The target is YolD-like protein, possibly one domain of it, with this sequence: MAKAKVAKRPTRDEFELEELGNQLVDAKNEDSEILLTVWGRSEQVRGVIVNMDSRTRLVHVQDAEVLNKVPFMDIMRVDYPRD

The binder is a nanobody, numbered sequentially along the chain shown, and it starts as: QVQLQESGGGLVAAGGSLRLSCAASGNIDSIYRMGWYRQAPGKERELVASIHILLPPRYADSVKGRFTISRDNAKNTVYLAMASLKPEDTAVYYCAAQAASGSGRRRRRRDSYDYWGQGTQVTVSS

Computed backbone of the complex, before any changes:
Amino acid sequence: MAKAKVAKRPTRDEFELEELGNQLVDAKNEDSEILLTVWGRSEQVRGVIVNMDSRTRLVHVQDAEVLNKVPFMDIMRVDYPRD
Amino acid sequence: QVQLQESGGGLVAAGGSLRLSCAASGNIDSIYRMGWYRQAPGKERELVASIHILLPPRYADSVKGRFTISRDNAKNTVYLAMASLKPEDTAVYYCAAQAASGSGRRRRRRDSYDYWGQGTQVTVSS
């Protein structure tokens, strides 16, 4: 039997990506804790943005002693924790 | 306050190359987007290239493949490398920057910039 097709990351236009980028900029500027929904991951990435590397386009999210480096293009949604 | 200082303009023959620089100073910690605009005599100011800290560079169709925008984060300086210059590229080139506001999650217009440089003349002779 043929294997299932690999799911593709959704295409977002320039306006949608700019809006997402601005949300991340705002979150970093406020030092807000955030939850990131990341393409290809079943669990959200939680923490505070401590760096945004424009060369690699990686967003650095710190959660206690854990640093997650998340490609911007893989971030699907930014939420704020309720608790 | 942010101050933008352009440099690198001048006169160049068609087919030549030029590199513009834009140094940002002042309260620069929250600058997240910088770009180059140009205005030729009798024409409206138009976007040439822009760079958001998280997005790929964006270019006007008329300059794609010939111009390259880049940023040196350590110096808060943006460059516009211009190659294969044409007489139609003759214009005053302006640097622009957008900073994150201190008031939080505001909707921003895509083409709205807070700060502008004084402009630098680029003249391409035929």

Structures and outcomes alike are computed, with each candidate judged on its predicted binding interface; nothing here is measured.

## Candidate 1: I53H/A100W/R106Y

In terms of binding the target, I53H/A100W/R106Y presumably makes the binder inferior to the parent sequence, which here is the starting design. In the parent model, I53 in CDR2 sits against the target's strand residue M52. In CDR3, A100 lies on the target's N29, and R106 comes only marginally near D26. The model with H53, W100 and Y106 is not placed confidently, so its contacts cannot be read. One plausible reason is size: tryptophan is far bulkier than the alanine it replaces beside N29. The three replacements arrive together, however, and none can be blamed alone. The parent sequence stays unchanged.

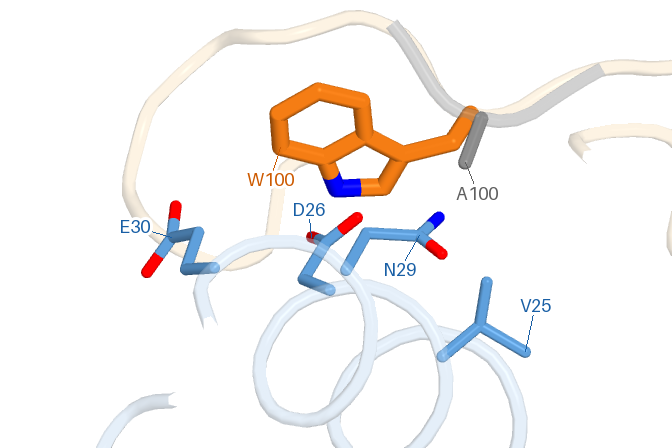
A100W in close-up, with the old side chain in gray, the new one in orange and the target's V25, D26, N29 and E30 in blue. Throughout, dashed lines are the polar contacts of just the one model drawn; some don't hold up in repeat predictions, and the text doesn't count them.

## Candidate 2: I53S/G104N/R105S

I53S/G104N/R105S — call: far worse, by prediction. Two of the three replacements remove substantial parent contacts. The binder's I53 rests on the target's M52, and R105 in CDR3 forms a salt bridge with E30 while also lying against Y80. G104 makes only light contact with D26 and E30. With S53, N104 and S105 in place, the prediction no longer settles on a reliable pose. Serine at 105 carries no charge, so it cannot pair with the acidic E30, which may contribute to the result. The separate effects remain unresolved, and none of these replacements is carried forward.

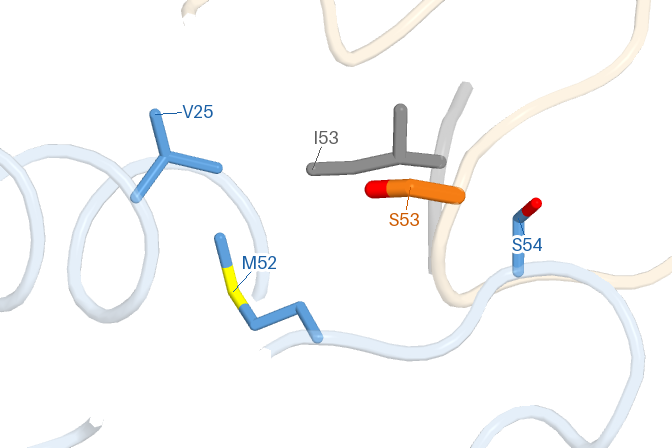
I53S in close-up, with the target's V25, M52 and S54.

## Candidate 3: L54E/P57G/S101M

It seems that L54E/P57G/S101M, when placed in the parent sequence, is strongly unfavorable to predicted binding. L54 is a central CDR2 residue: its side chain lies among the target's L24, M52 and F72, a greasy patch shared by helix and strand. P57, also in CDR2, lightly touches R57 of the target, and S101 in CDR3 does the same with N29. No dependable pose is obtained for the variant. A likely contributor is E54, since a charged side chain is poorly suited to hydrophobic neighbors, though the other two replacements are not separated from it. The parent sequence is retained.

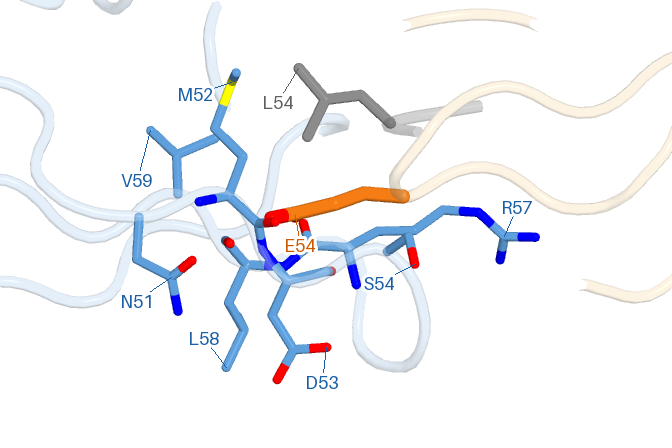
L54E laid onto the parent pose, with target residues including M52, R57 and V59.

## Candidate 4: I53V/Q98R

In terms of binding the target, I53V/Q98R presumably makes the binder inferior to the parent sequence. Valine is a smaller hydrophobic residue than isoleucine, so the replacement keeps the character of the CDR2 side chain that meets the target's M52. Q98, in CDR3, has no lasting contact with the target in the parent model, and arginine there introduces a positive charge. The candidate's pose is too uncertain to show what either new side chain does, and the parent contacts do not explain the decline. Both replacements are set aside.

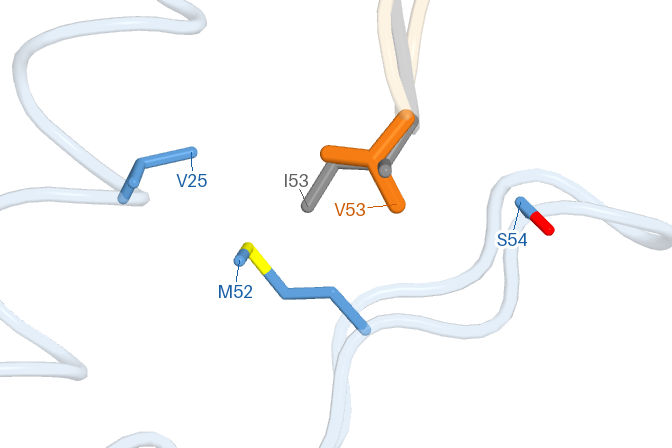
I53V in close-up, with the target's V25, M52 and S54.

## Candidate 5: L55V/S112D

L55V/S112D — call: better, by prediction. In CDR2, L55 lies against the target's L17, E18 and F72, and its backbone hydrogen-bonds to R57. V55 keeps the same three side-chain neighbors, while the backbone hydrogen bond to R57 now comes from the adjacent L54. S112, in CDR3, has no settled contact with the target, and neither does D112. A smaller hydrophobic side chain evidently still suits this site in the model, perhaps with an easier fit. The pair is not split, so the gain cannot be assigned to V55 alone. Both replacements enter the parent sequence.

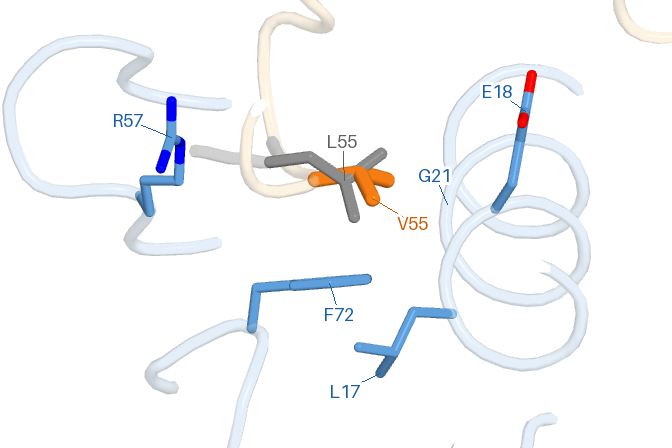
L55V in close-up, with the target's L17, E18, G21, R57 and F72.

## Candidate 6: L54N/R106N

It seems that L54N/R106N, when placed in the parent sequence, is strongly unfavorable to predicted binding. L54 now lies against the target's L24, M52, R57, V59 and F72, and its backbone hydrogen-bonds to R57. In CDR3, R106 forms a salt bridge with the target's E30. Asparagine is polar at the first site and uncharged at the second, and the resulting model has no trustworthy pose. The mismatch between a polar N54 and its mostly hydrophobic surroundings is a reasonable suspect, but the loss of charge at 106 could matter as well. Neither replacement is kept.

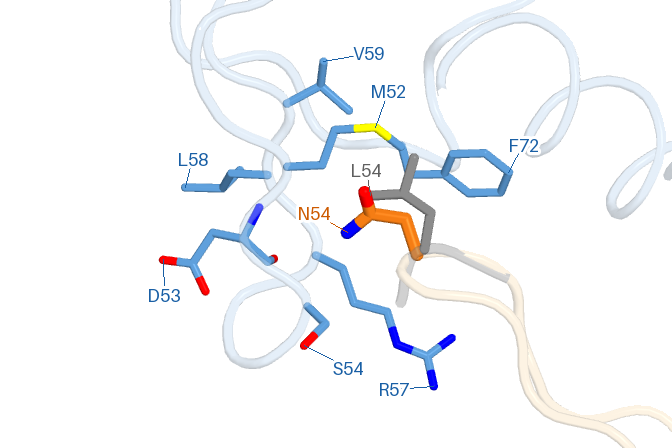
L54N in close-up, with target residues including M52, R57, V59 and F72.

## Candidate 7: Q98R

In terms of binding the target, Q98R presumably makes the binder inferior to the parent sequence. This is a single replacement, so the predicted decline belongs to it in this background. The contacts offer no explanation: neither Q98 nor R98, both in CDR3, holds a steady contact with the target. A positive charge might be expected to help near an acidic surface, but here it finds no partner in the model. Q98 remains in the parent sequence.

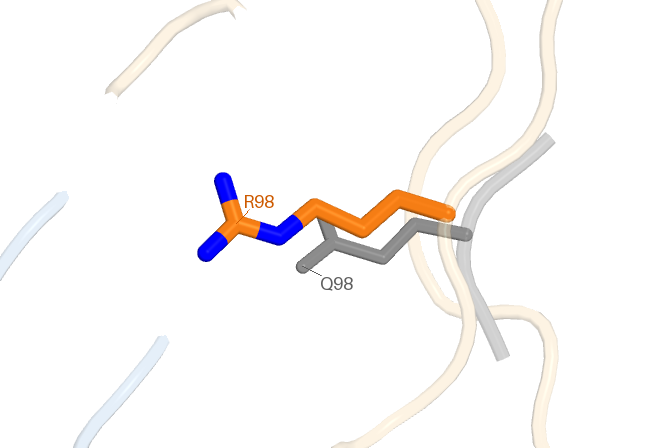
Q98R in close-up, with no target residue near enough to be drawn.

## Candidate 8: Y32A/I53T/R106N

Y32A/I53T/R106N — call: far worse, by prediction. All three positions contribute in the parent model. Y32 in CDR1 covers the target's V25, I53 sits on M52 and S54, and R106 pairs with the acidic E30. The variant yields no pose firm enough for comparison. Alanine at 32 is much smaller than tyrosine and leaves less side chain to cover V25, which may be part of the problem. Three simultaneous replacements prevent a firmer assignment, and the parent sequence is unchanged.

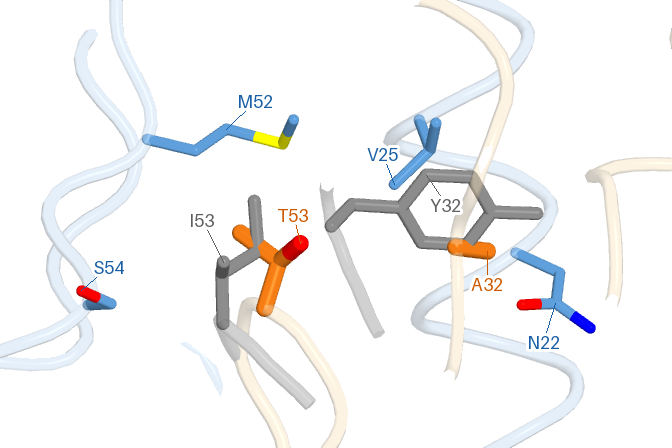
Y32A and I53T in close-up, with the target's N22, V25, M52 and S54.

## Candidate 9: I53L/P57V/R105V

It seems that I53L/P57V/R105V, when placed in the parent sequence, is unfavorable to predicted binding. The interface is nevertheless well preserved. L53 stays on the target's M52 and S54, and its backbone gains a hydrogen bond to R57, as does that of H52. V57 loses the slight contact P57 had with the target's R57. V105 still lightly touches D26, as R105 does, and also reaches E30. These contacts do not account for the decline; the missing positive charge at 105, beside two acidic residues, is one possibility. None of the three replacements is adopted.

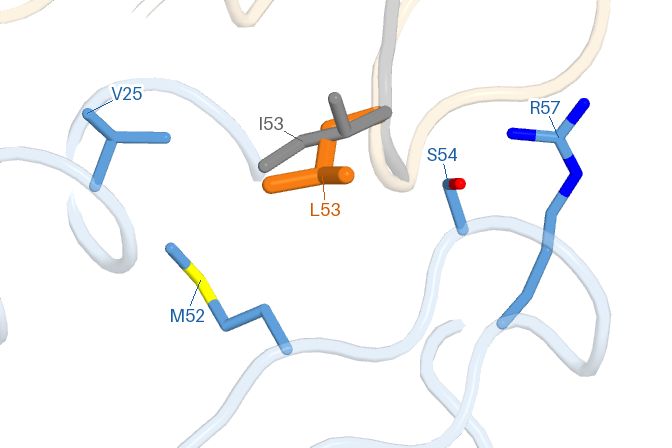
I53L in close-up, with the target's V25, M52, S54 and R57.

## Candidate 10: R110N

In terms of binding the target, R110N presumably makes the binder about on par with the parent sequence. R110, near the end of CDR3, lies against the target's F15; N110 shifts to E18 instead. The replacement removes a positive charge and shortens the side chain, yet the predicted outcome hardly moves. One inference is that the parent model does not depend heavily on arginine here. With no clear advantage, R110 is retained.

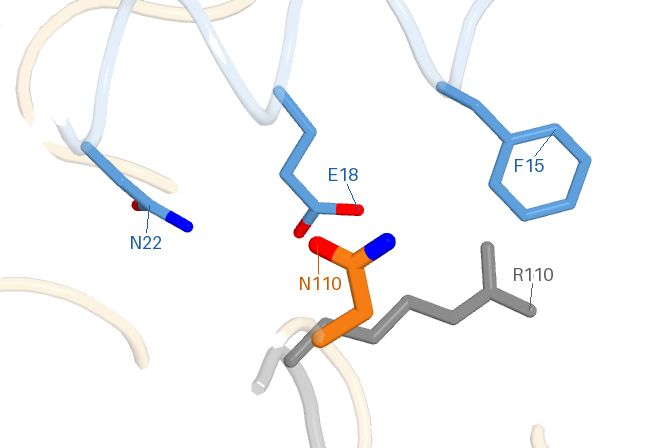
R110N in close-up, with the target's F15, E18 and N22.

## Candidate 11: I53Y/L54H/R58E

I53Y/L54H/R58E — call: far worse, by prediction. The replacements cover three CDR2 positions that all touch the target. I53 lies on M52 and S54, L54 sits among L24, M52, R57, V59 and F72, and R58 both packs against E14 and forms a salt bridge with it. The new combination gives no reliable pose. Charge offers the simplest partial explanation: E58 would place a negative side chain near the negative E14, where the parent has an attractive pair. Y53 and H54 may also contribute. The parent sequence keeps all three original residues.

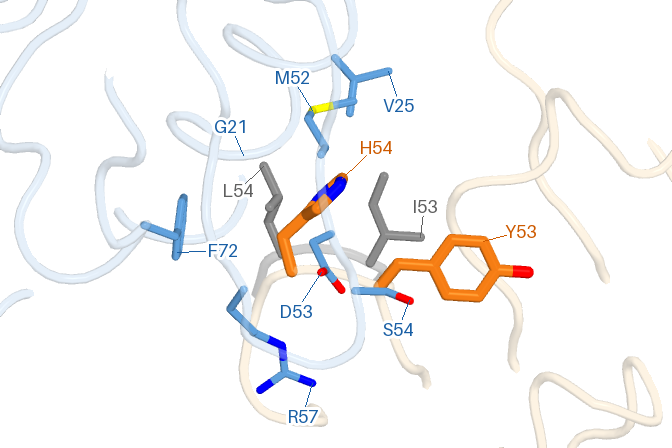
I53Y and L54H laid onto the parent pose, with target residues including V25, M52, R57 and F72.

## Candidate 12: R33K

It seems that R33K, when placed in the parent sequence, is favorable to predicted binding. R33 in CDR1 forms a salt bridge with the target's helix residue E18, and K33 forms one too. Both side chains are positive, so the essential pairing is conserved; the contact list does not show why lysine is preferred. Because nothing else changes, the predicted gain can be assigned to this replacement in this background. K33 joins V55 and D112 in the parent sequence.

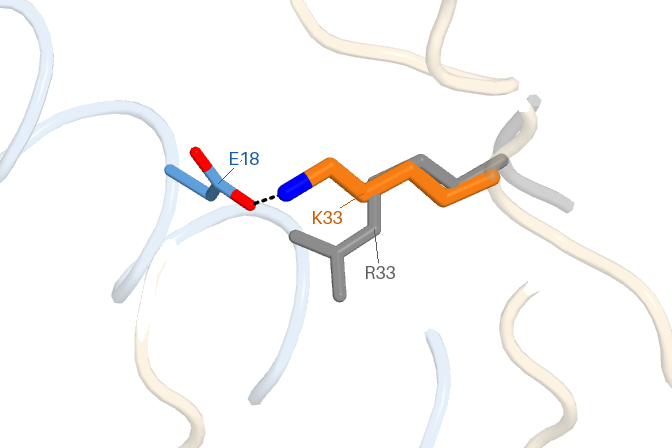
R33K in close-up, with the target's E18.

## Candidate 13: I53V/Q98R

In terms of binding the target, I53V/Q98R presumably makes the binder superior to the parent sequence. The same pair is predicted to be worse in the starting design, and Q98R alone is predicted to be worse before K33 is present. Here V53 retains the contacts of I53 with the target's M52 and S54, while R98 gains a faint contact with N22. The contrast suggests that the value of these residues depends on their surroundings, though the contacts do not reveal how. The pair's effects are not separated. Both V53 and R98 are carried forward.

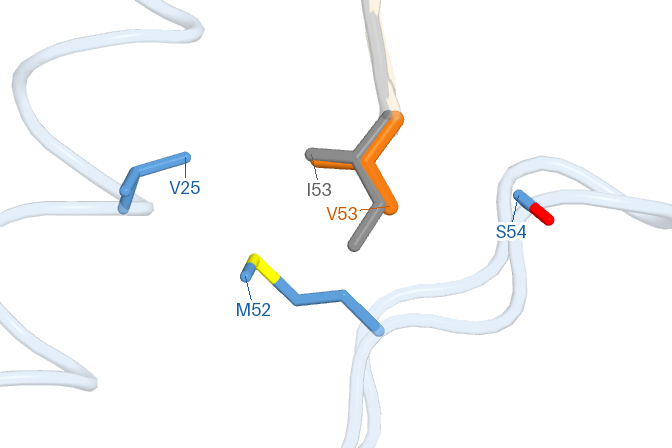
I53V in close-up, with the target's V25, M52 and S54.

## Candidate 14: S30N/K33R

S30N/K33R — call: far worse, by prediction. K33R restores the arginine of the starting design, while S30N alters a neighboring CDR1 position. N30 gains a light touch on the target's N29, where S30 has no steady contact. R33 keeps the salt bridge with E18 but loses the closer packing that K33 has there, and R110 of the binder also loses its packing on E18. Reduced contact around E18 may therefore explain part of the decline, despite the conserved charge. The role of N30 is not isolated. S30 and K33 both stay.

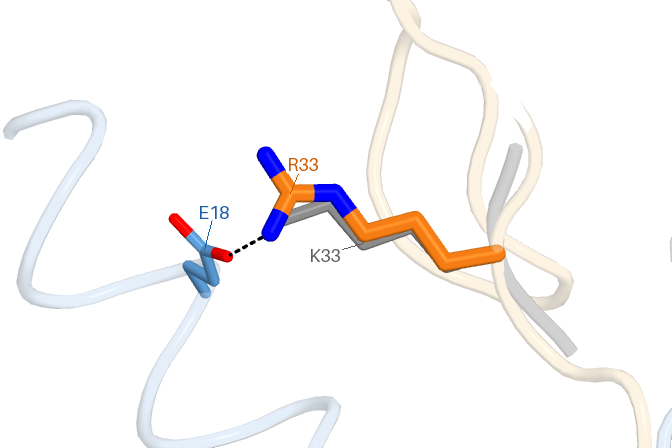
K33R in close-up, with the target's E18.

## Candidate 15: K33R/V53L

It seems that K33R/V53L, when placed in the parent sequence, is strongly unfavorable to predicted binding. K33 packs against the target's E18 and forms a salt bridge with it, while V53 lies on M52 and S54. Neither replacement changes the basic chemistry: arginine is still positive, and leucine is still hydrophobic. Even so, the variant has no confidently predicted placement. Its contacts therefore cannot explain the result, though the larger side chains may fit less well. The parent sequence keeps K33 and V53.

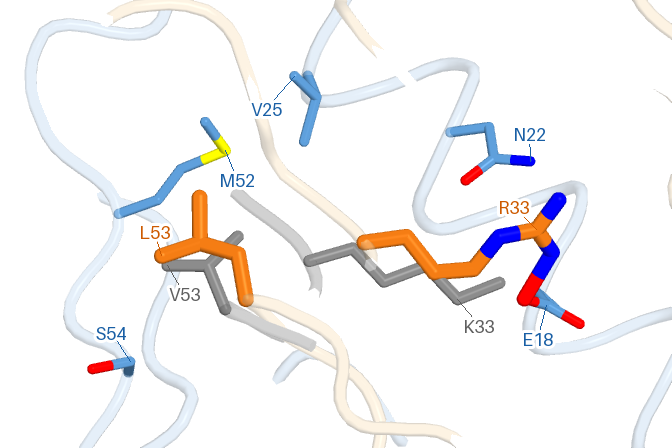
K33R and V53L in close-up, with the target's E18, N22, V25, M52 and S54.

## Candidate 16: Y32K/A100P/R107P

In terms of binding the target, Y32K/A100P/R107P presumably makes the binder superior to the parent sequence. K32 retains the contact of Y32 with the target's V25 and adds M52. In CDR3, P100 keeps the neighbor N29 and also reaches V25. P107 gives up the salt bridge that R107 has with E19, but R98 now packs on N22 and pairs with the acidic D26, and the backbone of S101 hydrogen-bonds to D26. The new charge pairing at D26 may offset the one lost at E19. Credit belongs to the set as a whole, and all three replacements enter the parent sequence.

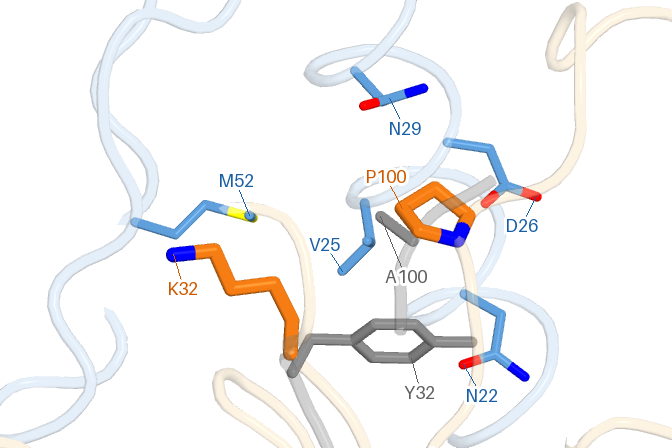
Y32K and A100P in close-up, with the target's N22, V25, D26, N29 and M52.

## Candidate 17: S30L/A99V

S30L/A99V — call: far worse, by prediction. S30 in CDR1 lightly touches the target's N29, and A99 in CDR3 has no steady contact. Both replacements introduce larger hydrophobic side chains, and the complex is no longer modelled with confidence. L30 would set a greasy side chain near a polar asparagine, a plausible but unproven source of trouble. A99V might instead disturb the loop without touching the target itself. The parent sequence is retained.

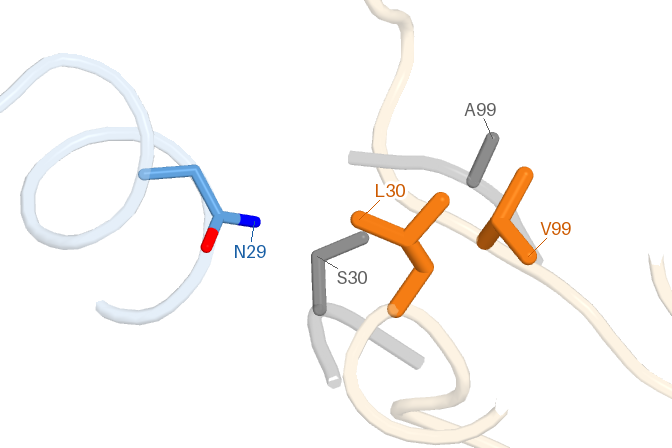
S30L and A99V in close-up, with the target's N29.

## Candidate 18: P57I/A99V

It seems that P57I/A99V, when placed in the parent sequence, is strongly unfavorable to predicted binding. The local contacts scarcely change: I57, like P57, only grazes the target's R57, and position 99 remains without a steady contact. The notable difference lies elsewhere, where R98 loses its salt bridge with D26. Losing that charge pair may help explain the decline, but which replacement causes it is unclear. Neither is carried forward.

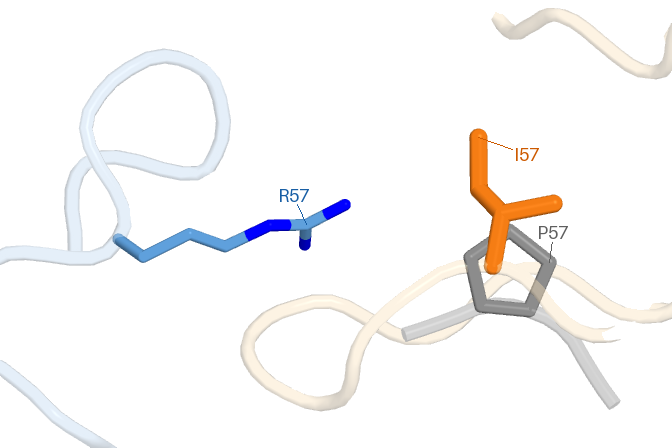
P57I in close-up, with the target's R57.

## Candidate 19: S30L/S103G

In terms of binding the target, S30L/S103G presumably makes the binder far inferior to the parent sequence. S30 has a light contact with the target's N29, and S103 in CDR3 has a similar one with E30. Leucine makes the first position hydrophobic, whereas glycine removes the side chain at the second. No reliable pose emerges. The loss of polar side chains at both edges is a possible factor, although such small parent contacts hardly account for so large a predicted drop. The parent sequence remains as it stands.

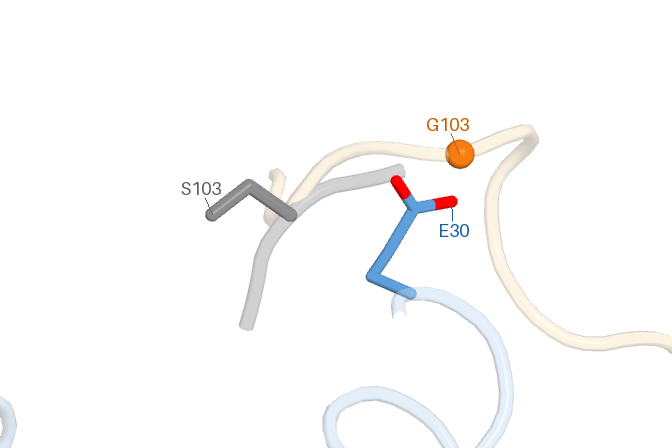
S103G laid onto the parent pose, with the target's E30.

## The resulting design and what the target favors

The best design overall is the one reached with candidate 16, predicted to be far better than the starting design. It carries Y32K, R33K, I53V, L55V, Q98R, A100P, R107P and S112D: QVQLQESGGGLVAAGGSLRLSCAASGNIDSIKKMGWYRQAPGKERELVASIHVLVPPRYADSVKGRFTISRDNAKNTVYLAMASLKPEDTAVYYCAARAPSGSGRRPRRRDDYDYWGQGTQVTVSS

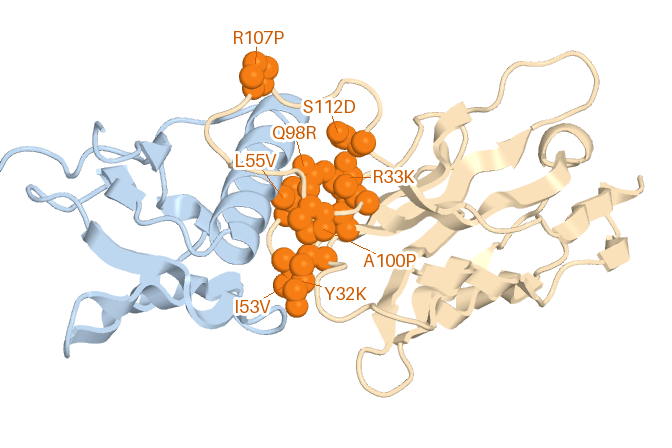
The whole final complex, with the target in pale blue, the binder in pale orange and the side chains that differ from the start as orange spheres.

The predictions favor a hydrophobic CDR2 core. L54 should stay leucine, facing the target's L24, M52, V59 and F72; glutamate, asparagine and histidine all appear in much weaker combinations. Valine suits position 55, against L17 and F72, and position 53, against M52 and S54, although I53V helps only in the later background. Polar residues or tyrosine at 53 are best avoided, and leucine offers no predicted benefit.

Around this core, the target's acidic helix residues favor positive side chains. Lysine at 33 is the clearest preference, facing E18, and R58 serves E14 and E18. R98 pairs with D26 in the final model, but its value depends on context. R105 is also worth keeping, beside Y80, since serine and valine there occur only in weaker combinations. Position 110 appears more tolerant, as arginine and asparagine are predicted to perform alike.

At the edge, K32 and P100 both meet V25 and belong to a favorable set, without separate proof for either. Small residues at 30 and 99 and proline at 57 are the safer choices: every tested replacement there accompanies a predicted loss, though never alone. Contact alone is an incomplete guide, because several candidates keep their contacts and still fare worse.